# Substitutions in an antibody Fv against a helix-turn-helix regulator

A glutamate in a short loop between two helices was the most distinctive residue of this site, with an arginine beside it and a tryptophan on the following helix. The target was a helix-turn-helix transcriptional regulator from Bacteroidota, possibly a single domain of it, and the binder was an antibody Fv. All structures and binding outcomes here were computational estimates, and none was measured.

Target: MKSNLKYNRIKIVLLEQERSSKWLSERINKDKSTVSRWCTNDMQPSVETLFQIAEALNVSPKDLLNDLFVQENS

Starting design: VH: QVQLQQSGPEDVKPGASVKISCKASGYSESDKINGINWVKQSPGKGLEWLAHIVFSGKTTYNPSLKSRATLTVDKSSSTVYLELRSLTSEDSSVYYCARFNIDSDEGKFRYWGQGTTVTVSS VL: DIVMTQTPSSLPVSLGDQASISCRSSQSLQFSSTNNYLEWYLQKPGQSPKLLIYKASNRFSGVPDRFSGSGSGTDFTLKISRVEAEDLGIYYCFQDYQRPYTFGAGTKLELK

This is the structural model for those sequences.
Amino acid sequence: MKSNLKYNRIKIVLLEQERSSKWLSERINKDKSTVSRWCTNDMQPSVETLFQIAEALNVSPKDLLNDLFVQENS
Amino acid sequence: QVQLQQSGPEDVKPGASVKISCKASGYSESDKINGINWVKQSPGKGLEWLAHIVFSGKTTYNPSLKSRATLTVDKSSSTVYLELRSLTSEDSSVYYCARFNIDSDEGKFRYWGQGTTVTVSS
Amino acid sequence: DIVMTQTPSSLPVSLGDQASISCRSSQSLQFSSTNNYLEWYLQKPGQSPKLLIYKASNRFSGVPDRFSGSGSGTDFTLKISRVEAEDLGIYYCFQDYQRPYTFGAGTKLELK
Repeated sequence: MKSNLKYNRIKIVLLEQERSSKWLSERINKDKSTVSRWCTNDMQPSVETLFQIAEALNVSPKDLLNDLFVQENS
Repeated sequence: QVQLQQSGPEDVKPGASVKISCKASGYSESDKINGINWVKQSPGKGLEWLAHIVFSGKTTYNPSLKSRATLTVDKSSSTVYLELRSLTSEDSSVYYCARFNIDSDEGKFRYWGQGTTVTVSS
Repeated sequence: DIVMTQTPSSLPVSLGDQASISCRSSQSLQFSSTNNYLEWYLQKPGQSPKLLIYKASNRFSGVPDRFSGSGSGTDFTLKISRVEAEDLGIYYCFQDYQRPYTFGAGTKLELK
């Protein structure tokens, strides 16, 4: 791994919704250690999995992504 | 040893606004990422969830507030504010702040403030 | 909104009695085989509410084992095996399955 860029906002959105990584792992039936690595950005979910996470959290999939390359756009 | 300390009682007239506070203390840095919920208790109606704010400032409101409420946060003091506008006698209640401990996933309202009584009288 | 219906509204007891409080939700609070997002709170006079039970059946730390929660889906029960004076107050069921979070109307546990 060449960098520790924070590509996803999964942990941030979980905190905004008052849900734990354990809650998410149970909701989408994924291993707890895998979800934990997503939350730390040590690993990224597939695009399909990202949409499953967005559905579980009732957010747009783009809310789960950091805008690393578009500085002044929200 | 998380503690939530709320501001004191308020006596106000109909049509006025009130701003009440909830200060969190006795916490670690990870606890600052959590947010604060507000719960109203009125005679005859019991408990009603009002709103939630995370310390980043993002808010979610119960639609029953009809846009009369604003939550804000002062991150440096770990203090959350609830402002209620256009008060009526139905807003006379005790208002609690409460928070979730995300690390334990053991219930939504594990920590409660002592409550703030708001009395709206003509 | 999920409507939480508690019965009874008042429950007169003698100390040492068993007490049972019912809570019914307008939709299922279960999204896994074991997790029901139903909680029970006790509010004693002059105090803030306190958590008793989470996920329908788990006692919060420090809650005496005379308290037990049961049920799933839409029907839930809180039981107190031997009521003590410190148990008197208003009991609320609560769902955090989805926002807005909602409470039952409360059950006042009081002496006969």

Numbering is sequential along each chain, with no antibody scheme applied. Binder residues are marked heavy or light, and unmarked residues are the target's.

At the start, the loop glutamate, Glu18, formed hydrogen bonds with heavy Asn37, heavy His52 and light Tyr101, and salt bridges with heavy Lys108 and light Arg99. The heavy chain covered Leu15 and Glu16 on one helix, while the light chain met Trp23, Glu26 and Arg27 on the other. Each candidate was compared with the baseline, the best design up to that point.

## Leucine in place of heavy Ile102

Leucine in place of heavy Ile102, in CDR-H3, left predicted binding about the same. Isoleucine had rested against Leu15, Arg19 and Ser20, and leucine kept those contacts while also reaching Glu18. The surface seemed to accept either branching pattern, and the baseline stood.

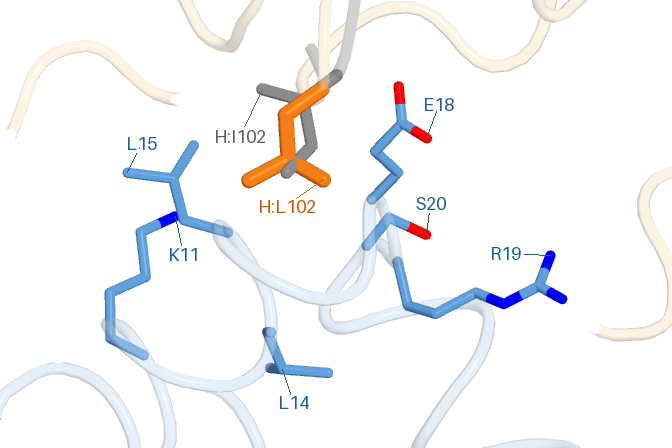
Leucine in place of heavy Ile102 near target Leu15, Glu18, Arg19 and Ser20, with the old side chain gray, the new one orange and target residues blue. In every panel, a dashed line is a polar contact in that particular model; the text goes by what most predictions agree on, which may be fewer bonds.

## Lysine in place of heavy Val54

With lysine in place of heavy Val54, in CDR-H2, the modelled interface deteriorated sharply, and the substitution was dropped. Valine had packed against Glu16. Lysine might have paired with that acid, but the candidate could not be placed reliably on the target, so no contacts explained the loss.

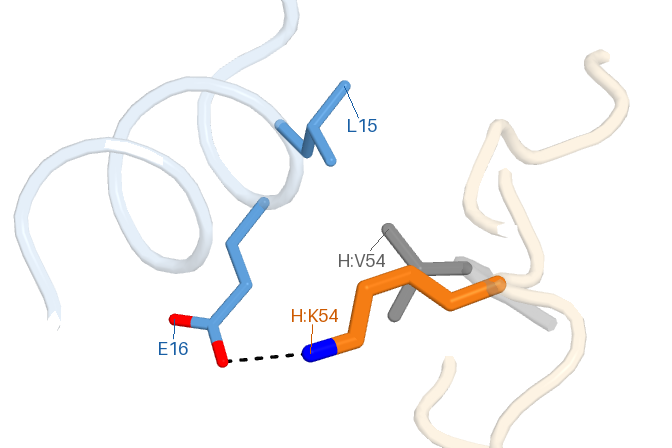
Lysine in place of heavy Val54, with target Leu15 and Glu16.

## Methionine in place of heavy Ile102

Methionine in place of heavy Ile102 was predicted to be tolerated, without gain. The flexible chain lay against Leu14 and Leu15, giving up Arg19 and Ser20. Contact with Leu15 was common to isoleucine, leucine and methionine, and may have been what mattered. Isoleucine stayed.

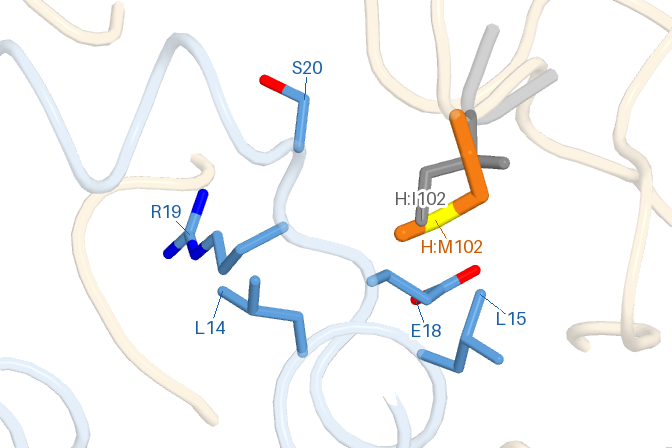
Methionine in place of heavy Ile102, with target Leu14, Leu15, Glu18, Arg19 and Ser20.

## Phenylalanine in place of light Tyr101

Predicted binding hardly changed with phenylalanine in place of light Tyr101, in CDR-L3. Removing the hydroxyl cost the hydrogen bond to Glu18, and the ring only grazed Arg19. Glu18's other partners, or a new bond from heavy His52 to the Glu16 backbone, may have compensated. The baseline kept tyrosine.

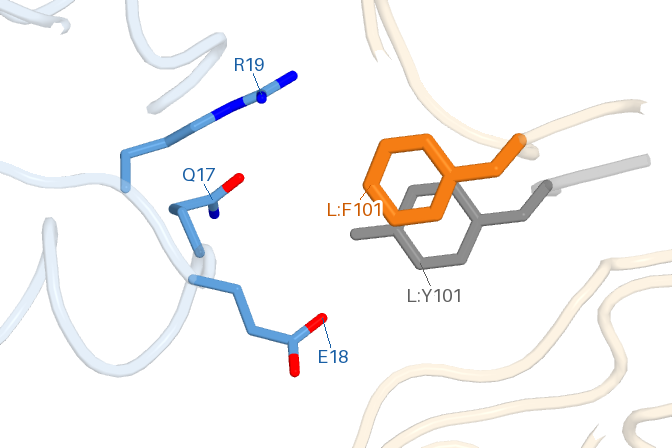
Phenylalanine in place of light Tyr101, with target Gln17, Glu18 and Arg19.

## Tyrosine in place of heavy Lys58

Tyrosine in place of heavy Lys58, in CDR-H2, was predicted to bind much more tightly and became the baseline. Lysine had packed against Glu16 and formed a salt bridge with it. Tyrosine kept the packing and hydrogen-bonded to Gln17 instead. Nearby, heavy His52 bonded to the Glu16 backbone, and heavy Asn34 took over from heavy Ile33 against Leu15. A rigid ring with a polar tip probably suited this helix end better than a flexible charged chain.

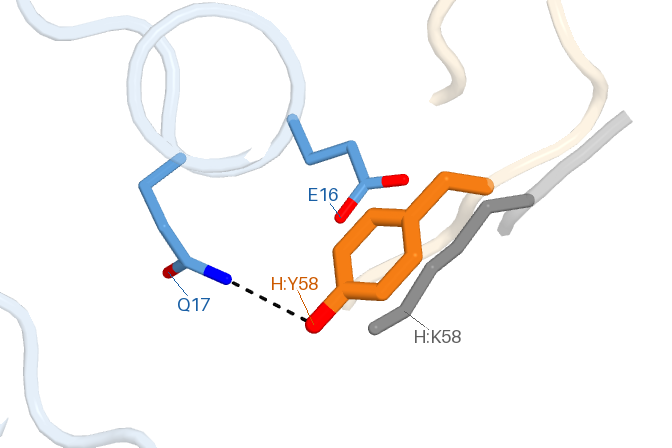
Tyrosine in place of heavy Lys58, with target Glu16 and Gln17.

## Glutamate in place of light Tyr97

The modelled interface improved with glutamate in place of light Tyr97, in CDR-L3, and the substitution was carried forward. Both residues hydrogen-bonded to Arg19 through their own backbone, but glutamate added a salt bridge to Arg27. An acid plausibly complemented this arginine-bearing side of the site.

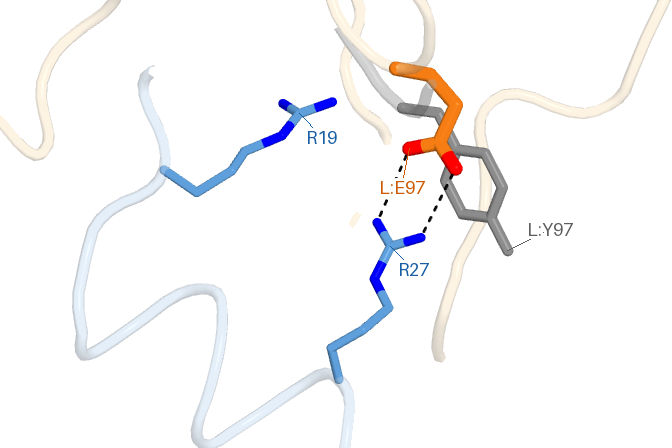
Glutamate in place of light Tyr97, with target Arg19 and Arg27.

## Glutamate at heavy 34, lysine at heavy 58 and leucine at light 30

Together, glutamate in place of heavy Asn34, lysine in place of heavy Tyr58 and leucine in place of light Gln30 were predicted to be severely damaging. The restored lysine packed on Glu16 without its former salt bridge or tyrosine's bond to Gln17. Heavy Glu34 still touched Leu15, and light position 30 had no persistent contact before or after. Losing the tyrosine probably contributed, although this candidate could not apportion the damage. None of the substitutions was kept.

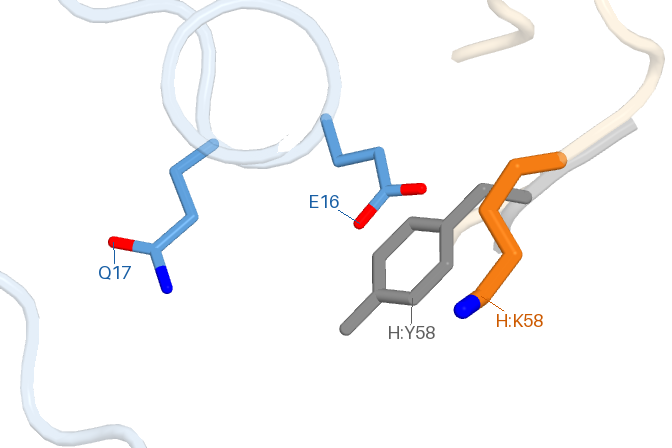
Lysine in place of heavy Tyr58, with target Glu16 and Gln17.

## Glutamate in place of heavy Asp103

Glutamate in place of heavy Asp103, in CDR-H3, made no appreciable difference to predicted binding. Neither acid held a lasting contact with the target, so the extra length apparently had little to act on. The baseline was unchanged.

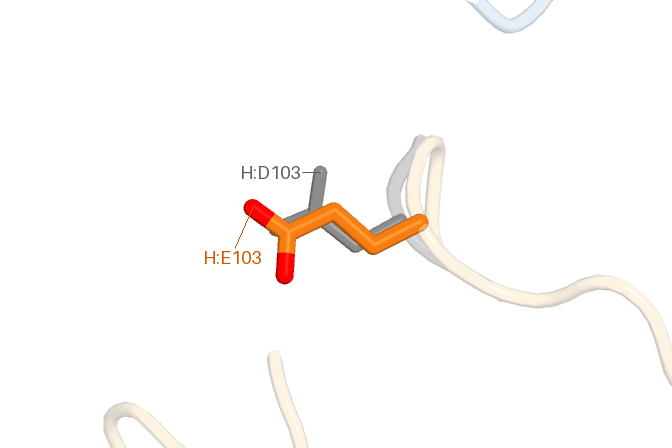
Glutamate in place of heavy Asp103, with no target residue near enough to draw.

## Glutamate in place of heavy Asn34

Predicted binding was weaker with glutamate in place of heavy Asn34 alone, and the candidate was set aside. This CDR-H1 position still packed on Leu15, but the bonds from heavy His52 to the Glu16 backbone and from heavy Tyr58 to Gln17 disappeared. The substitution may have disturbed how neighbouring CDR-H2 sat on the helix.

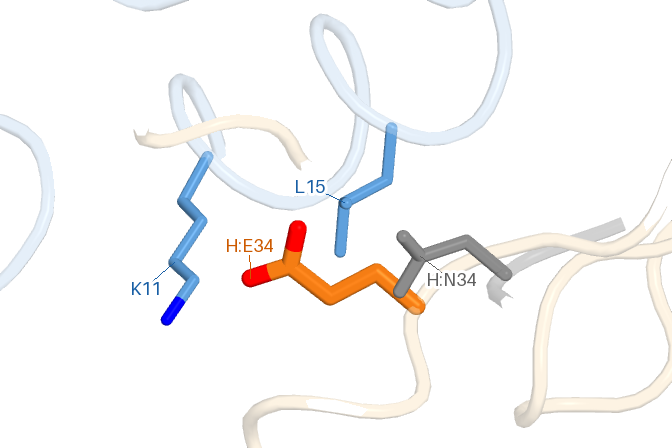
Glutamate in place of heavy Asn34, with target Lys11 and Leu15.

## Leucine in place of heavy Asn34

Leucine in place of heavy Asn34 was expected to hurt, so asparagine remained. Although hydrophobic, leucine only brushed Leu15, where asparagine had packed. The same CDR-H2 bonds were lost as with glutamate, along with heavy Lys108's salt bridge to Glu18. Since both charged and nonpolar replacements fell short, asparagine's compact, polar shape may have supported the local arrangement.

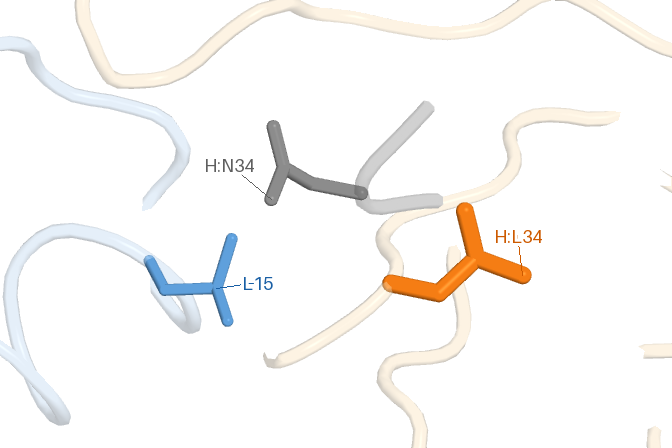
Leucine in place of heavy Asn34, with target Leu15.

## Serine at heavy 35, glutamate at heavy 103 and aspartate at light 37

Serine in place of heavy Gly35, glutamate in place of heavy Asp103 and aspartate in place of light Tyr37 were jointly predicted to be advantageous, and all entered the baseline. Where glycine had made no stable contact, serine packed against Glu18 and hydrogen-bonded to it. In CDR-L1, aspartate exchanged tyrosine's packing on Trp23 for a hydrogen bond to it and a salt bridge to Arg19. Heavy Lys108 shifted from the Glu18 side chain to its backbone, and heavy Asn34 left Leu15.

Heavy Glu103 again lacked a contact and had been neutral alone. The gain therefore probably came from the serine, the aspartate or both, which were never tested separately.

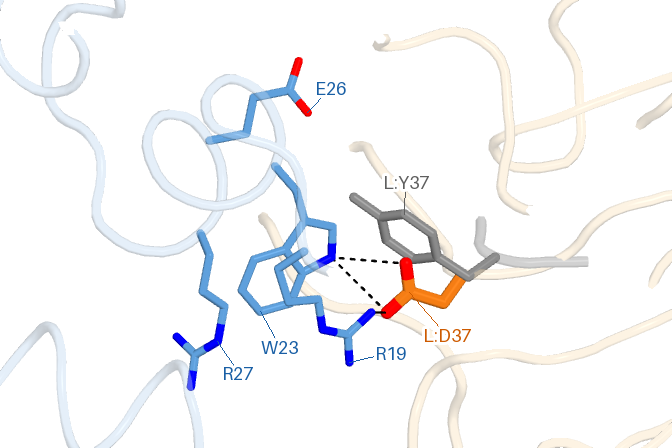
Aspartate in place of light Tyr37, with target Arg19, Trp23, Glu26 and Arg27.

## Glutamate in place of heavy Lys108

The candidate with glutamate in place of heavy Lys108, in CDR-H3, was predicted to bind more weakly and was not kept. Lysine had hydrogen-bonded to the Glu18 backbone while sitting near the like-charged Arg19. Glutamate removed that repulsion but found no steady partner, and it could not donate a bond to a backbone carbonyl. The lost bond, or an added negative charge near Glu18, probably outweighed the relief.

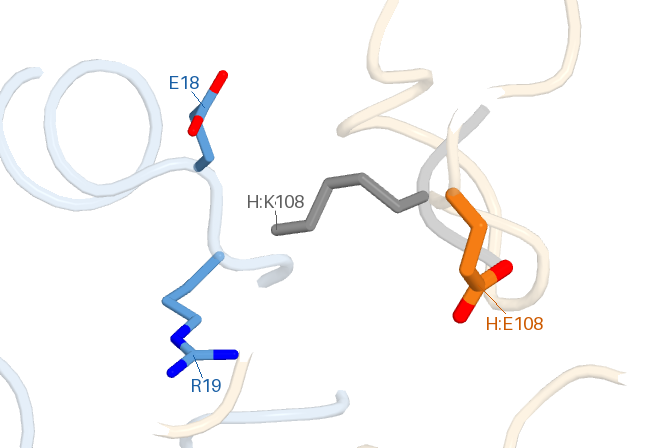
Glutamate in place of heavy Lys108, with target Glu18 and Arg19.

## Serine in place of heavy Ile33

Serine in place of heavy Ile33, in CDR-H1, was predicted to be tolerated but did not displace the baseline. Isoleucine by then only skimmed Leu15, as did serine, so there seemed to be little packing to lose.

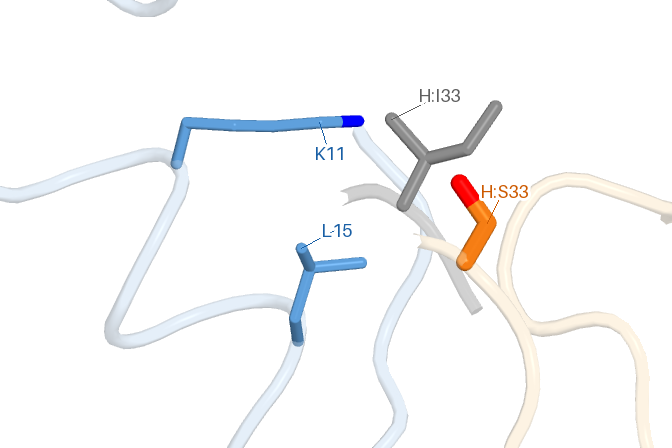
Serine in place of heavy Ile33, with target Lys11 and Leu15.

## Tyrosine in place of light Phe31

The modelled interface held level with tyrosine in place of light Phe31, in CDR-L1. Phenylalanine had lain against Trp23, Glu26 and Arg27. Tyrosine preserved the packing on Trp23 and Arg27 and hydrogen-bonded to Glu26, perhaps only replacing the bonds its hydroxyl would make with water. Phenylalanine was retained.

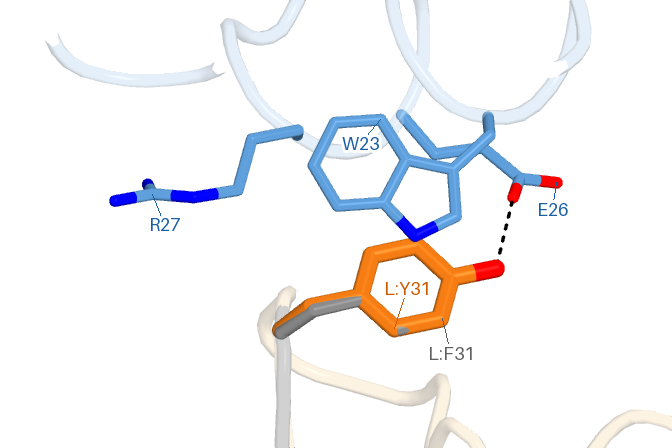
Tyrosine in place of light Phe31, with target Trp23, Glu26 and Arg27.

## Serine at heavy 33, tyrosine at light 31 and glycine at light 56

Combining serine in place of heavy Ile33, tyrosine in place of light Phe31 and glycine in place of light Ala56 was expected neither to help nor to hurt. Serine remained marginal at Leu15, and light position 56 stayed out of regular contact. Tyrosine packed on Trp23 and Arg27 without bonding to Glu26, suggesting that bond was dispensable. The baseline stood.

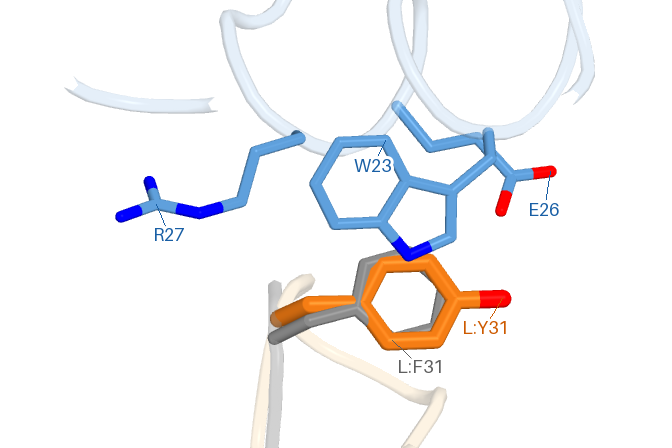
Tyrosine in place of light Phe31 in this combination, with target Trp23, Glu26 and Arg27.

## Serine at heavy 33, glutamate at heavy 110 and tyrosine at light 31

Predicted binding was essentially unchanged with serine in place of heavy Ile33, glutamate in place of heavy Arg110 and tyrosine in place of light Phe31. Tyrosine kept the ring packing and bonded to Glu26, while serine scarcely reached Leu15. Neither residue at heavy 110 engaged the target consistently, which may explain why reversing the charge was tolerated. Nothing was carried forward.

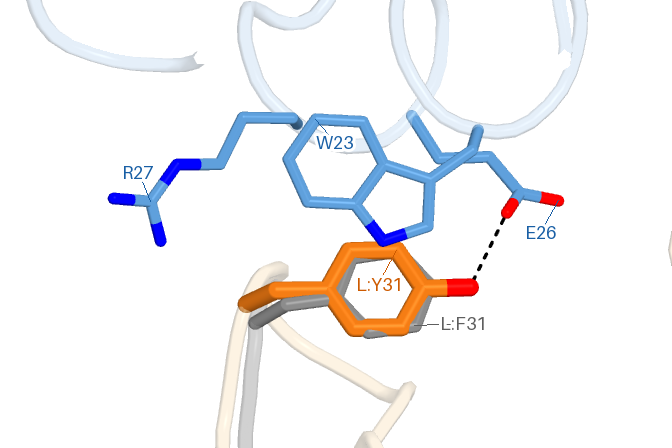
Tyrosine in place of light Phe31, with target Trp23, Glu26 and Arg27 drawn.

## Phenylalanine at heavy 37, leucine at heavy 58 and tyrosine at heavy 102

With phenylalanine in place of heavy Asn37, leucine in place of heavy Tyr58 and tyrosine in place of heavy Ile102, predicted binding was far weaker, and the candidate was discarded. No dependable model of the complex emerged. Phenylalanine could not have made asparagine's hydrogen bond to Glu18, nor leucine the bond to Gln17, and tyrosine added bulk where isoleucine had met Leu15. Any of these could have contributed.

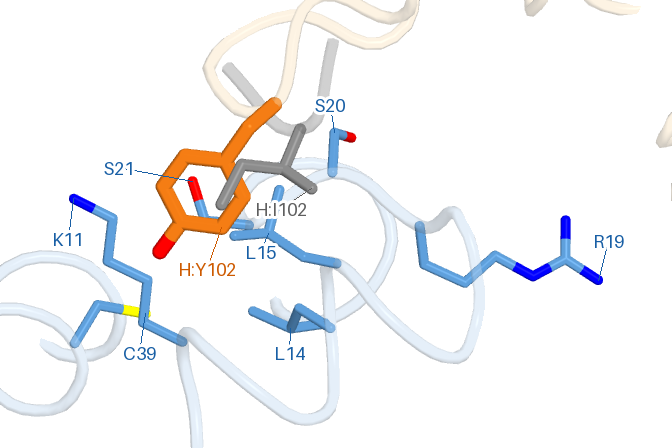
Tyrosine in place of heavy Ile102, with nearby target residues including Leu14, Leu15, Arg19 and Ser20.

## What the predictions favored at this site

The best design carried heavy Ser35, Tyr58 and Glu103 with light Asp37 and Glu97. Its interface was modelled with confidence, and it was predicted to bind much more tightly than the starting design.

Final design: VH: QVQLQQSGPEDVKPGASVKISCKASGYSESDKINSINWVKQSPGKGLEWLAHIVFSGYTTYNPSLKSRATLTVDKSSSTVYLELRSLTSEDSSVYYCARFNIESDEGKFRYWGQGTTVTVSS VL: DIVMTQTPSSLPVSLGDQASISCRSSQSLQFSSTNNDLEWYLQKPGQSPKLLIYKASNRFSGVPDRFSGSGSGTDFTLKISRVEAEDLGIYYCFQDEQRPYTFGAGTKLELK

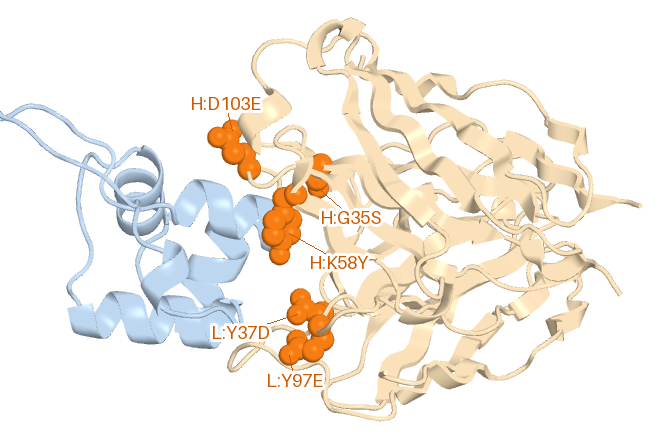
The final complex, with the target pale blue, the binder pale orange and the side chains that differ from the start as orange spheres.

The predictions favored a polar cradle around Glu18: hydrogen-bond donors at heavy Ser35, heavy Asn37 and light Tyr101, a positive charge at light Arg99, and heavy Lys108 against the backbone. Heavy His52 and heavy Phe100 supplied packing, and the light Tyr101 hydroxyl appeared expendable. Beside Glu16 and Gln17, tyrosine at heavy 58 gave the largest predicted gain from a single substitution, while Leu15 accepted any of the aliphatic side chains tried at heavy 102.

Toward Arg19, Trp23 and Arg27, the models favored an aromatic ring at light 31 and acids at light 97 and, less certainly, light 37. Light Glu97's salt bridge to Arg27 did not persist in the final model, so that particular pairing remained uncertain.

The predictions argued against lysine at heavy 54 or 58, glutamate or leucine at heavy 34, and an acid at heavy 108. They also disfavored the combination that stripped hydrogen bonding from heavy 37 and 58 while enlarging heavy 102. Complementary charge alone was an unreliable guide, and the favored side chains generally combined close contact with a suitable hydrogen-bonding partner.